# Editing a nanobody against a ribosomal subunit interface protein

Target, a ribosomal subunit interface protein from Cellvibrionaceae: MQINLSGHHVEVTEALRQCVHAKLSKVFSHNPSLSSISVVLNVEPKQQSVEMITQFMGTQVAIRAVAQDLYEAIPSAAKKLEAALKHRKGQVKSHGNTRVSDNITDGLSVAANVSDEEVNNVA

Starting nanobody: QVQLQESGGGLVQAGGSLRLSCAASGRTDSTFAYGWFRQAPGKEREFVATILVGSGTTYYTDSVKGRFTISRDNAKNTVYLQMNSLKPDDTAVYYCAATDPDVLYPDDADGYDYWGQGTQVTVSS

The two are predicted to dock like this:
Amino acid sequence: MQINLSGHHVEVTEALRQCVHAKLSKVFSHNPSLSSISVVLNVEPKQQSVEMITQFMGTQVAIRAVAQDLYEAIPSAAKKLEAALKHRKGQVKSHGNTRVSDNITDGLSVAANVSDEEVNNVA
Amino acid sequence: QVQLQESGGGLVQAGGSLRLSCAASGRTDSTFAYGWFRQAPGKEREFVATILVGSGTTYYTDSVKGRFTISRDNAKNTVYLQMNSLKPDDTAVYYCAATDPDVLYPDDADGYDYWGQGTQVTVSS
Repeated sequence: MQINLSGHHVEVTEALRQCVHAKLSKVFSHNPSLSSISVVLNVEPKQQSVEMITQFMGTQVAIRAVAQDLYEAIPSAAKKLEAALKHRKGQVKSHGNTRVSDNITDGLSVAANVSDEEVNNVA
Repeated sequence: QVQLQESGGGLVQAGGSLRLSCAASGRTDSTFAYGWFRQAPGKEREFVATILVGSGTTYYTDSVKGRFTISRDNAKNTVYLQMNSLKPDDTAVYYCAATDPDVLYPDDADGYDYWGQGTQVTVSS
């Protein structure tokens, strides 16, 4: 489990770091095939945002959450990321079924340049 | 609403270079990402490159890695695609795209909400 955390126009305090790690530890727990997540915290005069980027099941997944402060944005981003990973998992399963004669069994990587062996058609 | 206008296409010899520009206007302050796609005659629209507005993270399709560079100028709300070492297979209409949704699969055209009208790139041998 690796989290690459950086800030744009914000000091990454220990409290922010712990919040990010706590919320993403659950995402890694539910998605053990993930190796790393990149997180960018951004602060602007009227809003704060979090981007989270990972590679999952043969594609890149990127999300953004916007809120008035980072302590609201971070949990929101983690929730959006987990939803996006579930959606990608459903896409790969459907794609594999179509290509593999509509079977639901694990047996096909749907990306020619898959970054790891954990692309999995079995839910 | 975001409006996108591409420019910089044209005819170039193999091995040459072109720089495409995409001027974004309208409500660009909520844009999550910009992308470049291309479509050759008789083929489906193909992913080329994406840049995320916040982090500046970039993604490329394998066939253009090392040759194409996507970049963005925040002050001008303009996205660029620098295309070097061009090949005849790069011949296509190039489209700029943008998305506001907070979730993106960069290589999925369905994830982009706004599209330009395209600019033709032709690479002769």

The site lies on the target's strands, around E51, I53 and T59 to R64, and extends to helical residues K80, A84, H87 and R88. Numbering is sequential along each chain and follows no antibody scheme. All structures and binding effects here are computed, not measured.

## CDR loops at the target's strands and helix

Trial 1 makes L52T and L104A in the binder. L52 rests against target I53 and A62, and L104 shares a backbone hydrogen bond with target A62. Predicted affinity is lower than for the starting design. T52 now hydrogen-bonds to target E51, while A104 keeps the backbone bond. Lost nonpolar contact at position 52 may be the cost, though the edits are not tested separately.

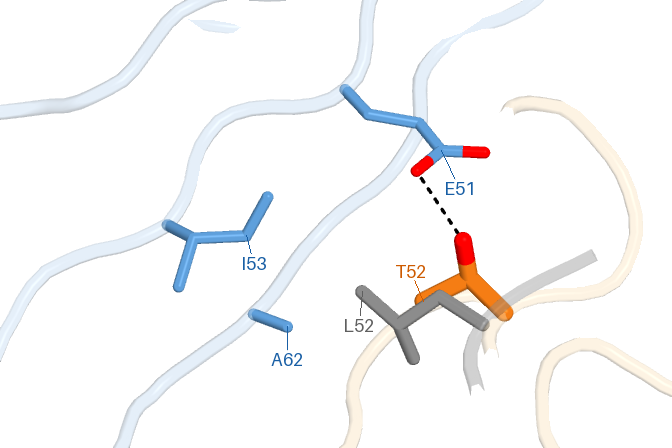
L52T near target E51, I53 and A62, with the old side chain gray, the new one orange and target residues blue. Each close-up shows one of several predicted models, with close polar atoms joined by dashes; the discussion ignores those that don't recur across predictions.

Trial 2 pairs S30N with F32V in CDR1. The S30 backbone hydrogen-bonds to target R64, and F32 lies against target E51, A62, I63 and R64. The pair is predicted to weaken binding greatly. No reliable pose emerges, but valine is plausibly too small to fill the ring's place.

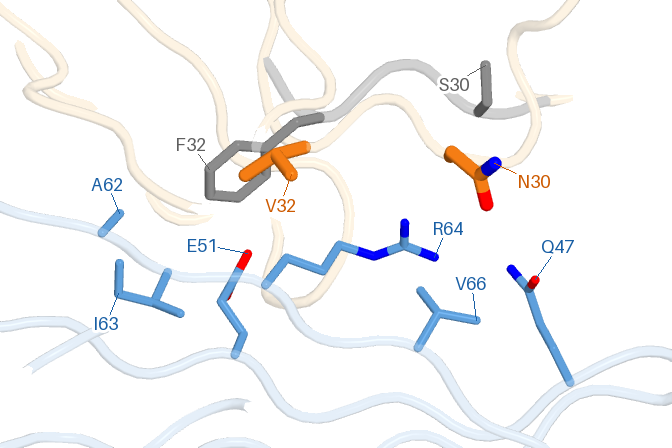
F32V and S30N near target E51, A62, I63 and R64.

Trial 3 makes D102M and Y105E in CDR3. D102 pairs its backbone with target R64 and forms salt bridges to R64 and K80. Y105 touches target V61 and R88 and hydrogen-bonds to H87 and the A84 backbone. Predicted binding is sharply reduced. The complex is too uncertain to show contacts, so losing the charge at 102, the ring at 105 or both could be responsible.

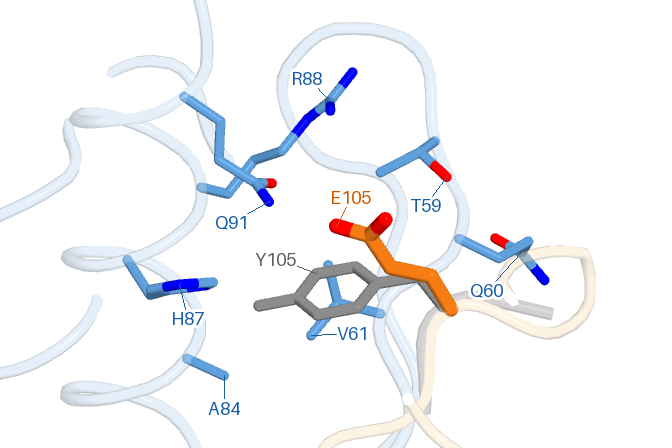
Y105E near target V61, A84, H87 and R88.

Trial 4 combines L52W, at the contact with target I53 and A62, and D102E, at the salt bridges to target R64 and K80. Predicted affinity is much lower. Without a dependable pose, the reasons are guesses: tryptophan may crowd the strands, or the longer glutamate may misplace its charge.

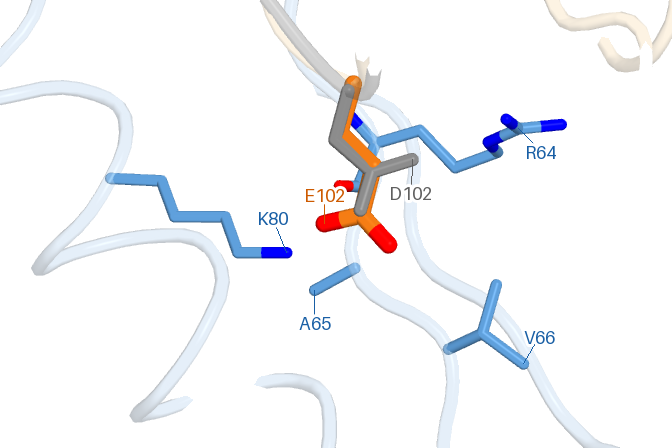
D102E laid onto the earlier design's pose, near target R64 and K80.

Trial 5 makes V53A and L104N. Binder V53 has no consistent target contact, and L104 bonds to the backbone of target A62. The edits are predicted to weaken binding severely. The binder's placement becomes uncertain, and the old contacts do not explain why. The starting sequence remains the best design so far.

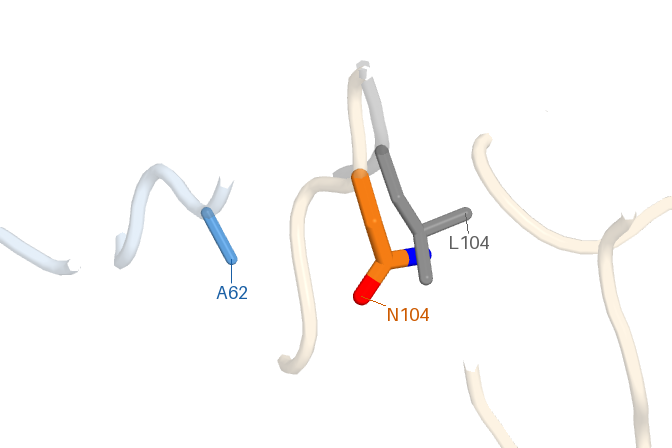
L104N beside target A62.

## CDR2 near target E51 and CDR3 along the strand edge

Trial 6 makes G54P and P106I. The G54 backbone hydrogen-bonds to target E51, and P106 leans on target Q60. Predicted binding is greatly improved, and both edits are carried forward. P54 now rests on E51, while I106 touches target Q60 and A62 and pairs its backbone with Q60. Binder Y105 also settles against target H87. Unlike proline, isoleucine has a backbone NH to donate, so extended strand pairing is a likely contributor, though P54 may also help.

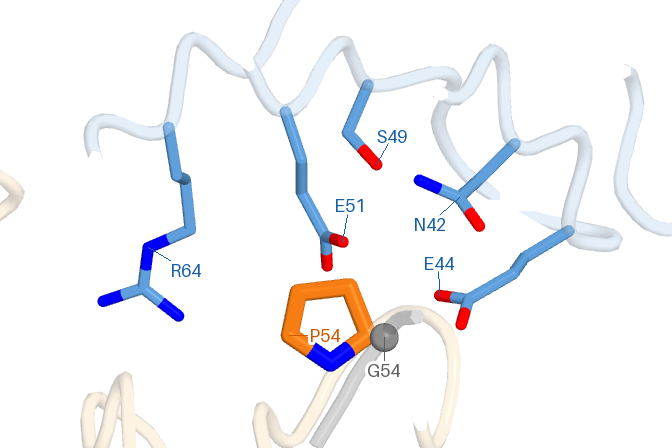
G54P near target N42, E44, S49 and E51.

Trial 7 makes P54T and D100S. P54 touches target E51, and the D100 backbone hydrogen-bonds to target R64. Predicted affinity is higher, making this the best design so far. T54 makes a backbone hydrogen bond to target H8 and touches target N42. S100 keeps the R64 bond, while binder S55 loses its backbone bond to target E51. Reaching further across the sheet may help, but the gain belongs to the pair.

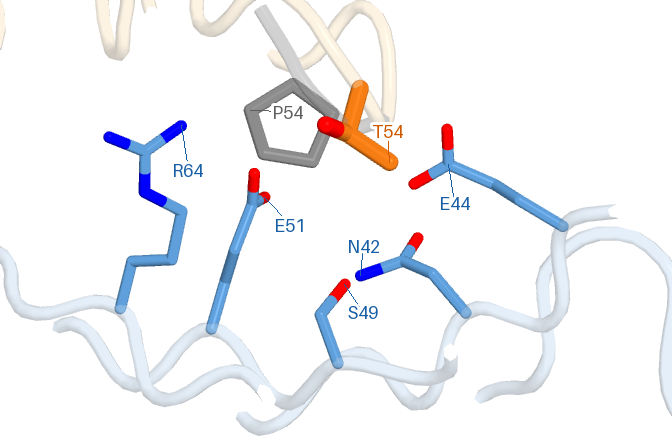
P54T near target N42, E44, S49 and E51.

Trial 8 introduces L104P and Y105R. L104 pairs with target A62, while Y105 touches target T59, V61 and R88 and hydrogen-bonds to A84 and H87. Predicted binding is drastically reduced, with no trustworthy pose. Proline lacks the NH used in strand pairing, and arginine would bring positive charge near target R88, so either could be disruptive.

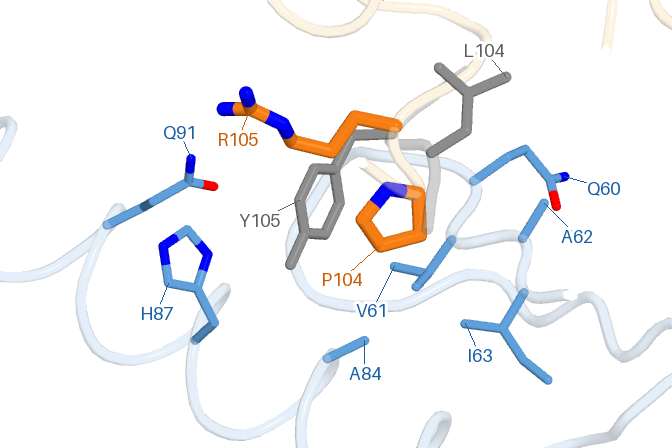
Y105R and L104P laid onto the earlier design's pose, near target V61, A62, A84 and H87.

Trial 9 makes D102L and D107G. D102 forms salt bridges with target R64 and K80, and D107 touches and hydrogen-bonds to target T59. Predicted affinity is far lower. L102 retains the backbone pairing and packing but cannot form salt bridges, G107 only grazes T59, and binder S100 loses its bond to R64. These polar contacts appear to supply something that packing alone cannot.

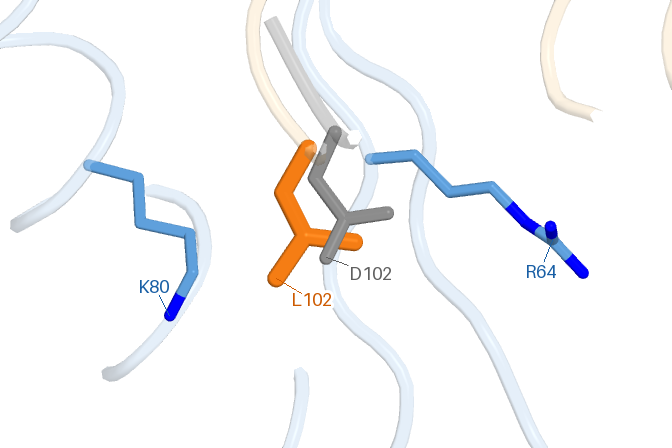
D102L beside target R64 and K80.

Trial 10 makes L52I and T54G. L52 now sits against target E51 and I53, and T54 reaches target H8 and N42. The pair is predicted to weaken binding. The pose shifts and both new residues make only faint contact, although binder S55 regains its backbone bond to E51. Isoleucine's different branching, glycine's missing side chain or both may loosen the fit of CDR2.

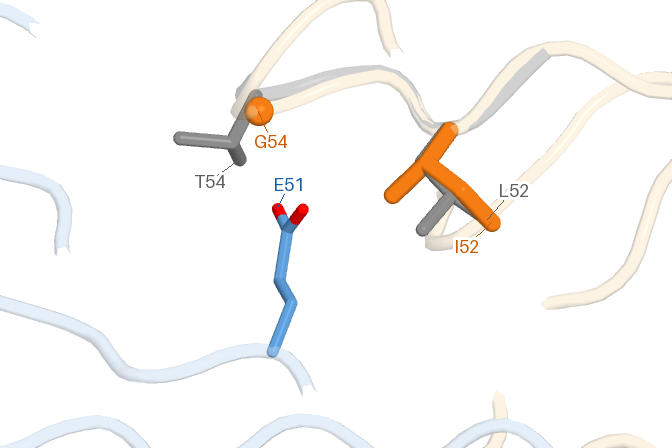
T54G and L52I near target E51, with the old binder laid onto the new pose.

## The aromatic contacts

Trial 11 combines F32V and L52H. F32 covers target E51, A62, I63 and R64, and L52 meets target E51 and I53. Predicted binding is heavily reduced, and the complex cannot be placed with confidence. The result echoes trial 2 and casts suspicion on valine at 32, though polar histidine may also be a poor substitute for leucine.

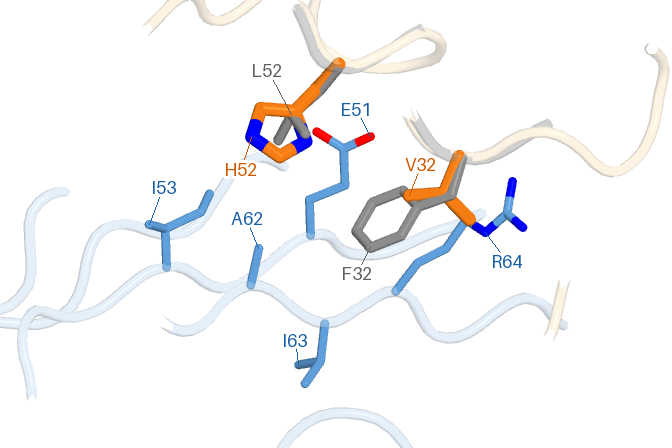
F32V and L52H laid onto the earlier design's pose, near target E51, I53, A62 and R64.

Trial 12 makes F32L and Y105S, replacing the ring beside target E51 and A62 to R64 and the ring spanning from target T59 and V61 to the helix. Predicted affinity is much lower. In a shifted pose, L32 no longer reaches E51 and S105 touches only T59. Binder L52 also leaves target I53, and target R64 loses its bond to S100 and its salt bridge to D102. One or both rings probably help seat the whole binder.

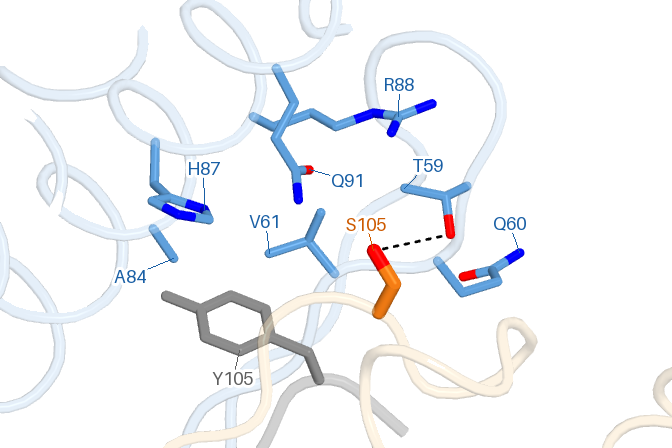
Y105S near target T59, V61, A84, H87 and R88.

## Around target T59, Q60 and R64

Trial 13 makes S30R and I106M. The S30 backbone bonds to target R64, and I106 pairs with target Q60 while touching Q60 and A62. Predicted binding is essentially unchanged, and neither edit is kept. The backbone bonds persist, M106 touches target I53 and Q60, and R30 puts positive charge near R64. These positions may tolerate change because they bond through the backbone, or opposing effects may cancel.

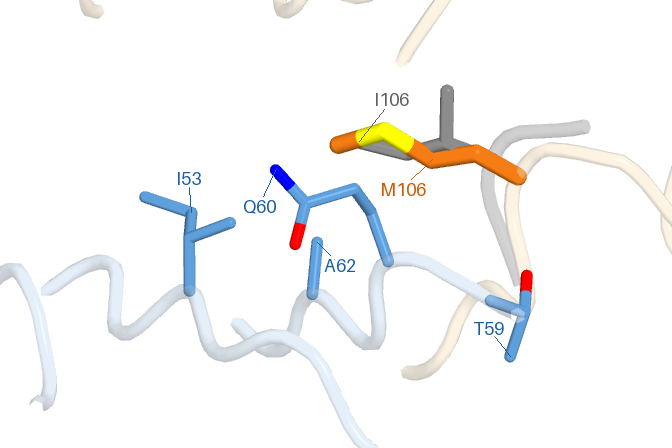
I106M near target I53, T59, Q60 and A62.

Trial 14 makes P101S and D108I. P101 just brushes target R64, and D108 has no lasting target contact. The edits are predicted to strengthen binding, and both join the best design so far. S101 remains marginal, while I108 lies against target T59. That added packing is a plausible reason, though a change in loop flexibility at 101 could contribute.

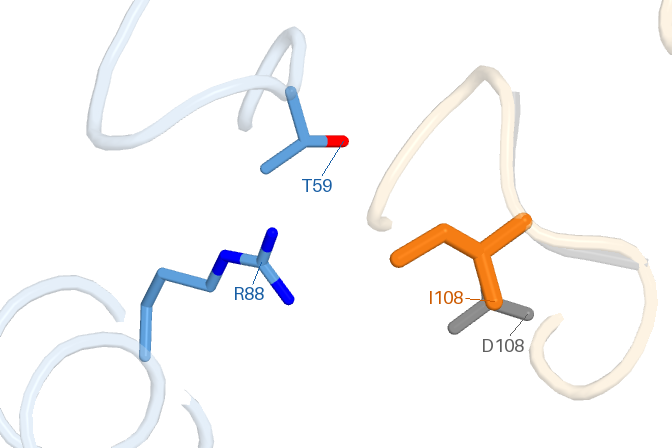
D108I near target T59 and R88.

Trial 15 makes F32D and S100D. F32 lies on target E51 and A62 to R64, and the S100 backbone bonds to R64. Predicted binding is greatly reduced. D32 gains a salt bridge to R64 and binder T54 a hydrogen bond to it, but D100 holds no steady contact. Binder S30 loses its bond to R64, and D102 its salt bridge there. The new ion pair seems to compete with existing ones while sacrificing the ring's packing.

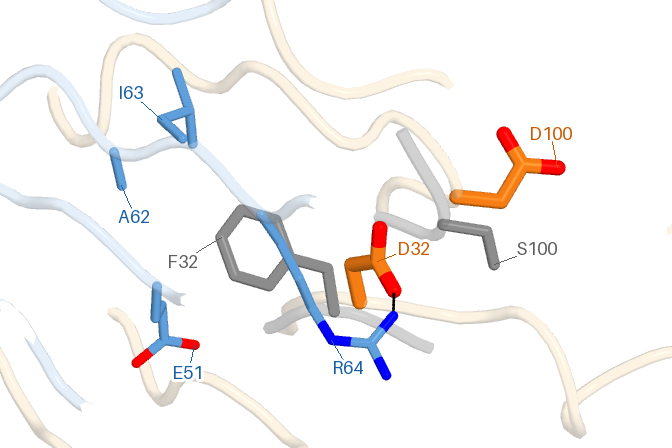
F32D and S100D near target E51, A62, I63 and R64.

Trial 16 makes S55D and I106K. S55 touches target V40 and hydrogen-bonds to target E51, and I106 lies along target Q60 and A62. Predicted affinity is far lower. D55 sits close to the likewise negative E51, and K106 keeps the Q60 pairing but loses A62. Charge repulsion is a likely cause, especially as methionine at 106 also gives up A62 in trial 13, though lysine may add its own cost.

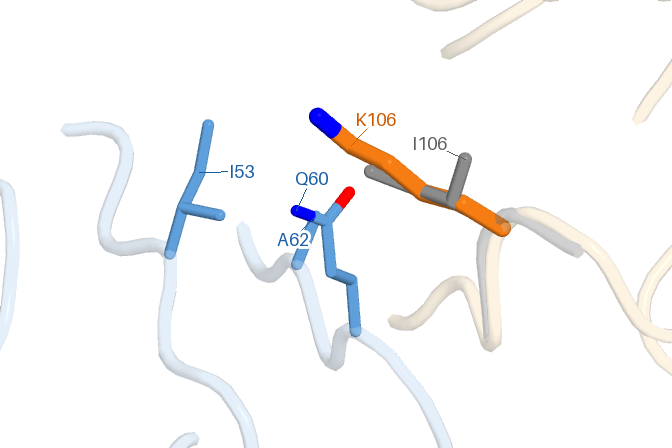
I106K near target I53, Q60 and A62.

## The whole interface

The best design overall comes from trial 14 and carries G54T, D100S, P101S, P106I and D108I. Its predicted affinity is much higher than that of the start, and its interface is modelled with confidence.

Final sequence: QVQLQESGGGLVQAGGSLRLSCAASGRTDSTFAYGWFRQAPGKEREFVATILVTSGTTYYTDSVKGRFTISRDNAKNTVYLQMNSLKPDDTAVYYCAATSSDVLYIDIADGYDYWGQGTQVTVSS

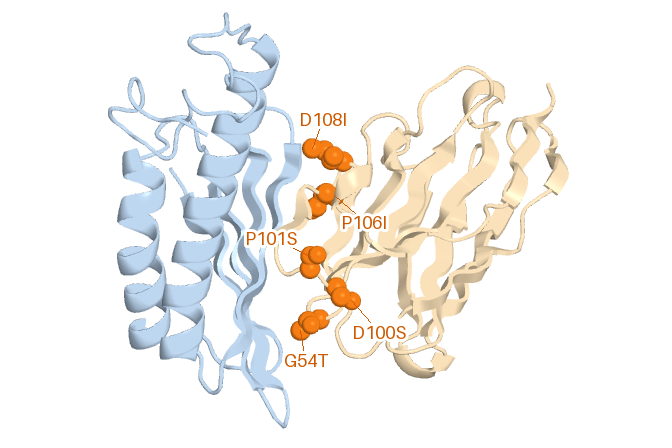
The final complex, with the target pale blue, the binder pale orange and side chains that differ from the start as orange spheres.

The predictions favor a CDR3 that pairs with the target's strand, joining the backbones of binder positions 102, 104 and 106 to target R64, A62 and Q60. Since every trial changes two residues, individual preferences remain inferences. They point to aspartate at 102 for target R64 and K80, leucine at 104, and tyrosine at 105 to reach the helix. A nonpolar residue with a backbone NH, such as isoleucine or methionine, suits 106, while binder D107 and I108 suit target T59.

Elsewhere on the binder, the predictions favor phenylalanine at 32, leucine at 52, threonine at 54 and a small neutral hydrogen-bonding residue such as serine at 55. They argue against replacing either aromatic ring, altering D102, putting proline at 104 or 106, or bringing negative charge next to target E51.